# Refining a minibinder against a Devosia translational machinery protein

The starting design is a helical minibinder of 63 residues. It sits against a largely helical face of a translational machinery protein from Devosia sp., shown here as what may be a single domain.

Target: MHTHALVWIDHQQARIFHIGLEEATEQVIHDDAPQHHLHRKSEHADRRDDAAQQTFLGEVAQTLASAKGIMIVGPGQARTEFSNFLRDKFPRLDAKVWAVEAMDHPTDAQIVAHGRRYFRTAERMHN

Starting binder: SDEEIEEMLISLYYIAMVNLTEEQQKEFLEEEKEMDEAGKSIAEIYESLSKLLEKMMEENKNQ

Backbone model:
């Protein structure tokens, strides 16, 4: 049975909701990279942080493998960075990304309700 | 099923991203694109990419 996925993502975590006809499930993946890199300007740290970011984003991408359609949301640039990452590294998933939208710190219930409203309409347009 | 094979293919993409050089990753994705355009089934694509990945990882060990 195919589900849709909504990913809320920032630079510290991703919350992945698999939204089916009658149920939704949540997975949470944390970015385990040191938080101090948010303020660093060191050239030597860039390569390690890039690898950690790719590992984090790759783990998020793997949770989407069964999704029919994908919506990416978040409060900042992480949503755009993830969208670009899928385009570059996971073309089969990029083809399933139906929307990328700003969403500032919603509750789980707000995310699920938003996803259900969106996917109900979007499924008709993408069939 | 094709769904299970697609999930396995996404796992191959992840392994490629983690283990291959940028040049190898480009070649890996280009090979998949060429097979898809040639009309190969997803099972054939998975099999070929799995072997390609194994070969590339072996090459990296033997430097």
């Amino acid at each position: 049975m195919h589900t849709h996925a909504l990913v809320w993502i920032d630079h510290q975590q991703a919350r992945i909701f698999h939204i089916g006809l009658e149920e939704a499930t949540e997975q949470v993946i944390h970015d385990d990279a040191p938080q101090h890199h948010l303020h660093r300007k060191s050239e030597h740290a860039d390569r390690r942080d890039d690898a950690a970011q790719q590992t984090f984003l790759g783990e998020v991408a793997q949770t989407l493998a069964s999704a029919k359609g994908i919506m990416i949301v978040g409060p900042g640039q992480a949503r755009t960075e993830f969208s670009n990452f899928l385009r570059d590294k996971f073309p089969r998933l990029d083809a399933k990304v139906w929307a990328v939208e700003a969403m500032d710190h919603p509750t789980d219930a707000q995310i699920v309700a938003h996803g259900r409203r969106y996917f109900r309409t979007a499924e008709r347009m993408h069939n | 099923s094709d769904e299970e094979i697609e999930e396995m293919l996404i796992s191959l993409y992840y392994i490629a991203m983690v283990n291959l050089t940028e040049e190898q990753q480009k070649e890996f994705l280009e090979e998949e694109k060429e097979m898809d355009e040639a009309g190969k089934s997803i099972a054939e694509i998975y099999e070929s990419l799995s072997k390609l990945l194994e070969k590339m990882m072996e090459e990296n060990k033997n430097q």

The binder's first helix lays Ile10, Tyr13, Tyr14 and Met17 along the target, while its second forms salt bridges with target Lys89 and Arg92. All structures and outcomes here are computed predictions, likely but untested by experiment. Each mutant is compared with the parent, the best design so far.

## Y13W

Binder Tyr13 rests on target Phe90, Pro91 and Arg92. What does Y13W do to binding?

Result: It is predicted to impair it. Tryptophan keeps only the Phe90 contact, suggesting that its larger ring fits this ledge poorly.

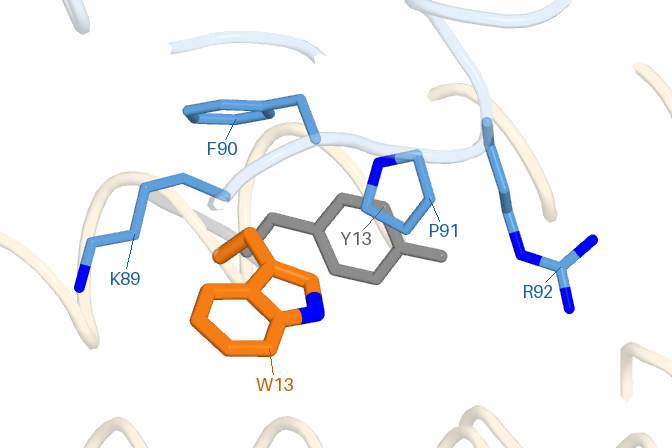
Y13W beside target Phe90, Pro91 and Arg92, with the old side chain gray, the new one orange and target residues blue. Each close-up shows one of several predicted models, with close polar atoms joined by dashes; the text counts only contacts that most of the models share.

## Y14M

Binder Tyr14 lies over target Gly58 and Gln62. What is the consequence of Y14M?

Result: Reduced binding is predicted, and the complex cannot be placed reliably. Glycine leaves a hollow in a helix surface, which a flat ring may cover better than a flexible chain.

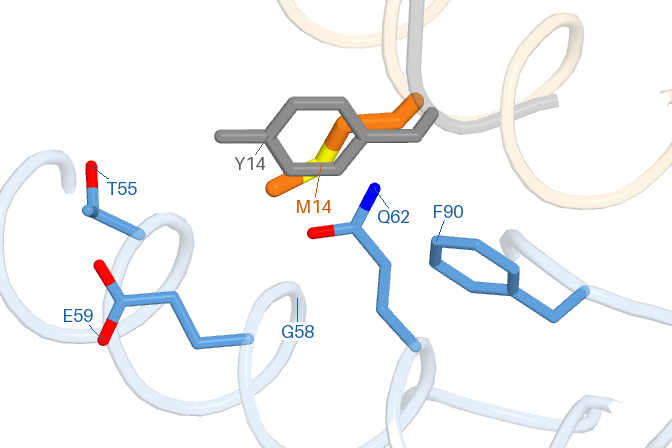
Y14M near target Gly58, Gln62 and Phe90.

## V18M

Binder Val18 has no consistent contact with the target. Is V18M an upgrade?

Result: Yes, a predicted upgrade, and it becomes the parent. The longer methionine reaches target Thr55, plausibly extending the interface. Binder Tyr13 also gains a hydrogen bond to the backbone of target Arg92, and binder Leu29 meets target Lys89.

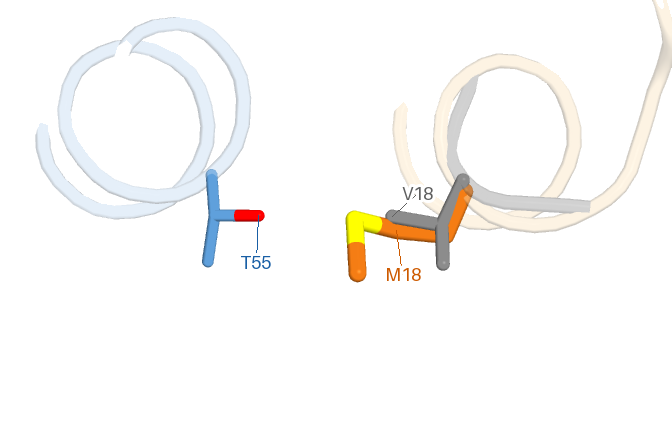
V18M beside target Thr55.

## E6Q

Binder Glu6 forms a salt bridge with target Lys96. Would E6Q mature affinity?

Result: No, predicted affinity erodes. Glutamine touches target Arg92 and Lys96, but the salt bridge goes, as does binder Tyr13's backbone bond. These basic neighbors probably favor a negative charge.

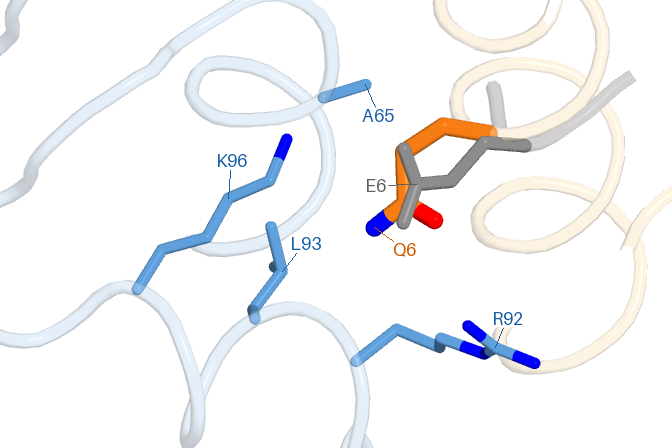
E6Q near target Arg92 and Lys96.

## E7I

Binder Glu7 leans on target Ala65 and Ser66. How does E7I affect binding?

Result: Essentially no effect is predicted, so the parent stays. Isoleucine touches the same pair, suggesting that the charge is dispensable.

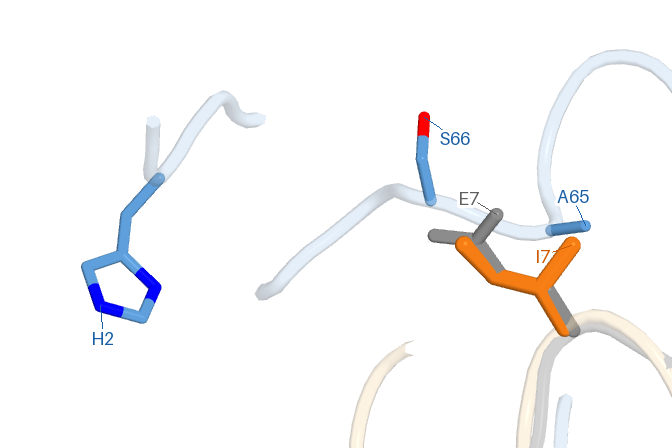
E7I beside target Ala65 and Ser66.

## E3L and L29V

Binder Glu3 grazes target His2, and binder Leu29 sits against target Lys89 and Pro91. What follows from swapping both?

Result: Reduced binding is expected. Leu3 contacts target His2 and Ser66, but the shorter Val29 loses Lys89, and binder Tyr13's backbone bond disappears. Either swap could be responsible.

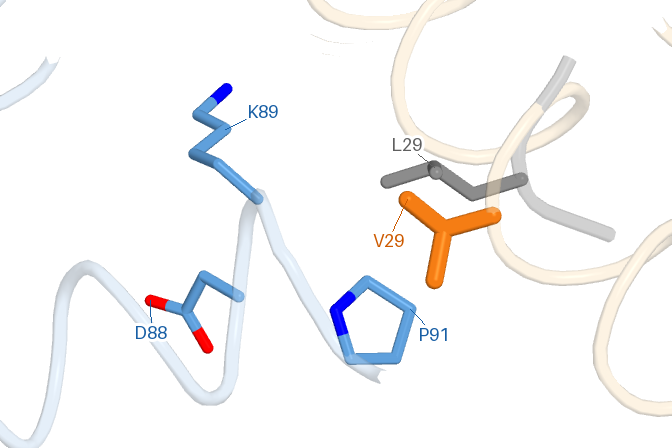
L29V near target Lys89 and Pro91.

## E3H and Y13E

Binder Glu3 only brushes target His2, while Tyr13 touches target Phe90, Pro91 and Arg92 and bonds to the Arg92 backbone. Is this pair an upgrade?

Result: Yes, a predicted upgrade, and both swaps carry forward. His3 settles against target His2, and Glu13 keeps all of tyrosine's contacts, although binder Glu22 loses its salt bridge to target Lys89. An acid near Arg92 may help, but the credit cannot be divided.

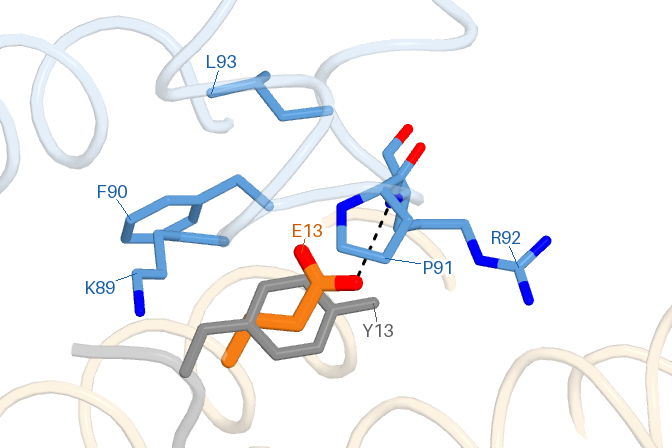
Y13E beside target Phe90, Pro91 and Arg92.

## Y14T and I42Y

Binder Tyr14 now covers target Gly58, Gln62 and Phe90, while Ile42, in the third helix, skims target Arg92. Would these swaps mature affinity?

Result: No, predicted affinity erodes sharply. Thr14 hydrogen-bonds to Gln62 and touches Phe90 but uncovers Gly58, and Tyr42 stays peripheral. Losing the ring at 14 is a plausible cause, though the swaps are not separated.

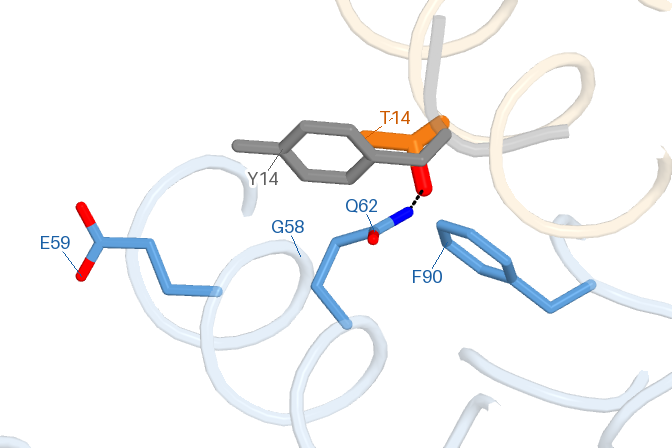
Y14T near target Gly58, Gln62 and Phe90.

## I10L and L29F

Binder Ile10 nestles among target Ala65, Arg92 and Leu93, and Leu29 meets target Lys89 and Pro91. What do these swaps do to binding?

Result: They are predicted to impair it severely, leaving no dependable arrangement of the complex. Both positions remain hydrophobic, so shape probably matters at one or both.

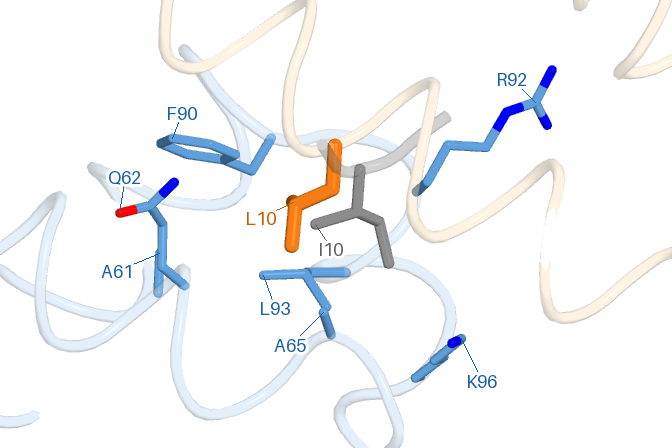
I10L near target Ala65, Arg92 and Leu93.

## Y14N and I45F

Binder Tyr14 spans target Gly58, Gln62 and Phe90, and Ile45 hardly reaches target Arg92. What is the consequence of swapping both?

Result: Greatly reduced binding is predicted, with the binder's placement uncertain. This fits a need for the ring at 14, although the bulkier Phe45 may contribute.

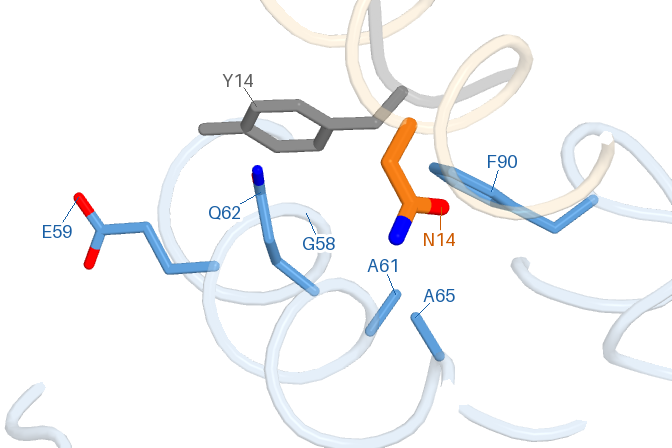
Y14N near target Gly58, Gln62 and Phe90.

## I45Q

Binder Ile45 lies at the fringe of target Arg92. Is I45Q an upgrade?

Result: No, more of a predicted sidegrade, and it is not kept. Glutamine hydrogen-bonds to Arg92, but such a bond may merely replace one made with water.

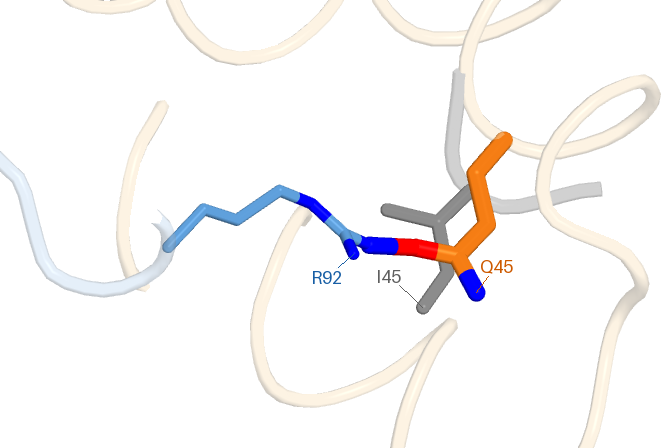
I45Q beside target Arg92.

## Q25M

Binder Gln25 makes only glancing contact with target Lys89. Would Q25M mature affinity?

Result: No, predicted affinity falls steeply. Methionine is just as marginal at the interface, so the contacts do not explain the drop.

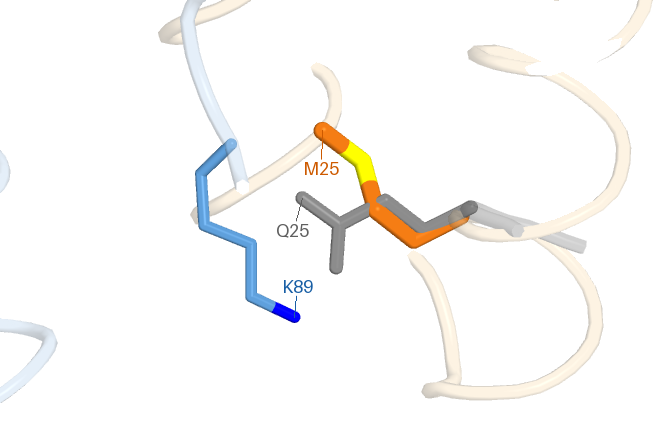
Q25M beside target Lys89.

## E7H and Q25W

Binder Glu7 rests on target Ala65 and Ser66, and Gln25 skirts target Lys89. How do two rings here affect binding?

Result: They are predicted to impair it badly, and no reliable complex emerges. Replacing Gln25 was already costly, but His7 may share the blame.

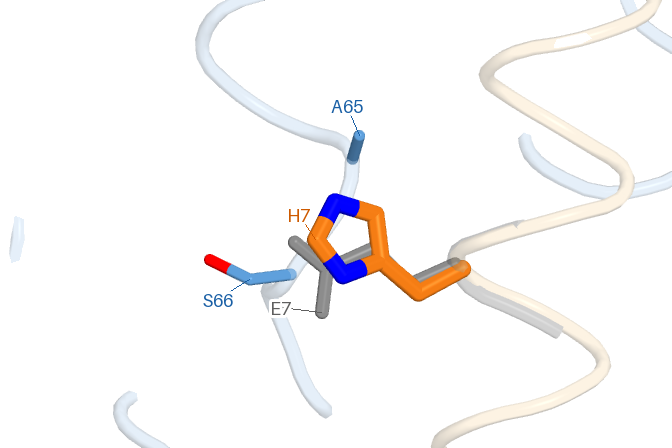
E7H near target Ala65 and Ser66.

## E13F

Binder Glu13 touches target Phe90, Pro91 and Arg92 and bonds to the Arg92 backbone. What follows from E13F?

Result: Reduced binding is predicted. Phenylalanine keeps Phe90 and Pro91 but, like tryptophan, loses Arg92. Holding that residue seems to matter more than offering a ring.

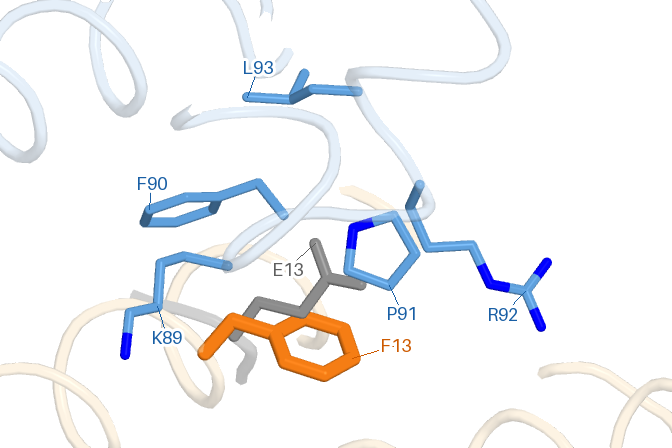
E13F beside target Phe90, Pro91 and Arg92.

## E7L

Binder Glu7 still lies against target Ala65 and Ser66. Is E7L an upgrade?

Result: No, a predicted downgrade. Leucine touches the same pair, as isoleucine did without penalty in an earlier parent, so these contacts leave the difference unexplained.

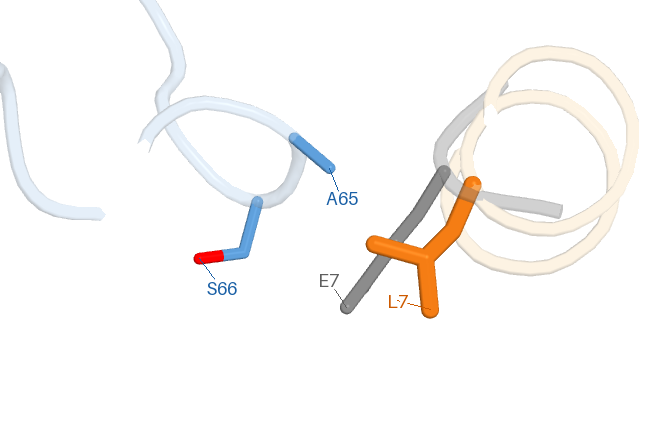
E7L beside target Ala65 and Ser66.

## M17H

Binder Met17 contacts target Gly58, Phe85 and Phe90. Would M17H mature affinity?

Result: Yes, predicted affinity rises, and the swap is kept. Histidine gives up Gly58 but retains both phenylalanines, meets target Gln54 and hydrogen-bonds to its backbone. A polar ring probably suits this border between aromatic and polar surface.

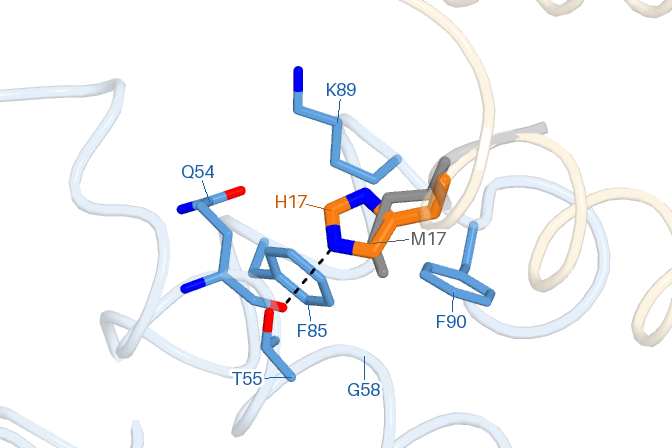
M17H among target Gln54, Gly58, Phe85 and Phe90.

## The resulting design

The best design combines E3H, Y13E, M17H and V18M. It is predicted to bind far better than the start, with a confidently modelled interface.

Final binder: SDHEIEEMLISLEYIAHMNLTEEQQKEFLEEEKEMDEAGKSIAEIYESLSKLLEKMMEENKNQ

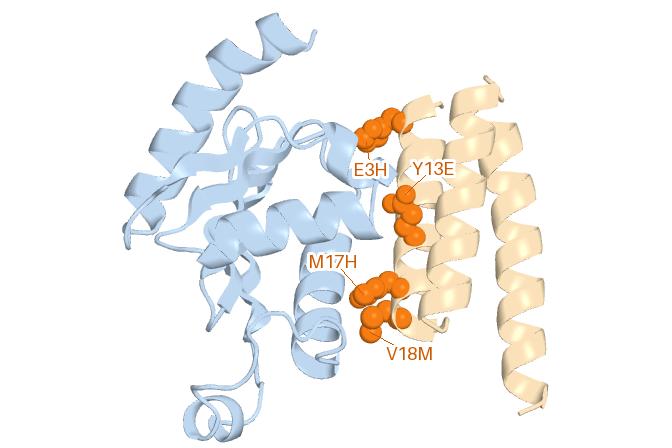
The final complex, with the target pale blue, the binder pale orange and side chains that differ from the start as orange spheres.

## What this target wants

The predictions favor a first helix built around the target's Phe90 and Arg92. Binder position 13 does best with a side chain that touches Arg92 and can bond to its backbone, as glutamate and tyrosine do. Position 14 favors tyrosine over target Gly58, and 17 favors histidine between target Gln54 and the phenylalanines. Ile10 and Leu29 supply hydrophobic contact, though they were changed only in paired swaps.

Around this core, binder Glu32 and Asp36 form salt bridges with target Arg92, and His3 hydrogen-bonds to target His2 and the Ser66 backbone. Met18 and an acidic Glu6 are also favored, although neither keeps a steady contact in the final model.

The predictions argue against tryptophan or phenylalanine at binder position 13, losing the ring at 14, leucine at 7 and replacing Gln25. An added hydrogen bond at the fringe, as at 45, brings no expected gain.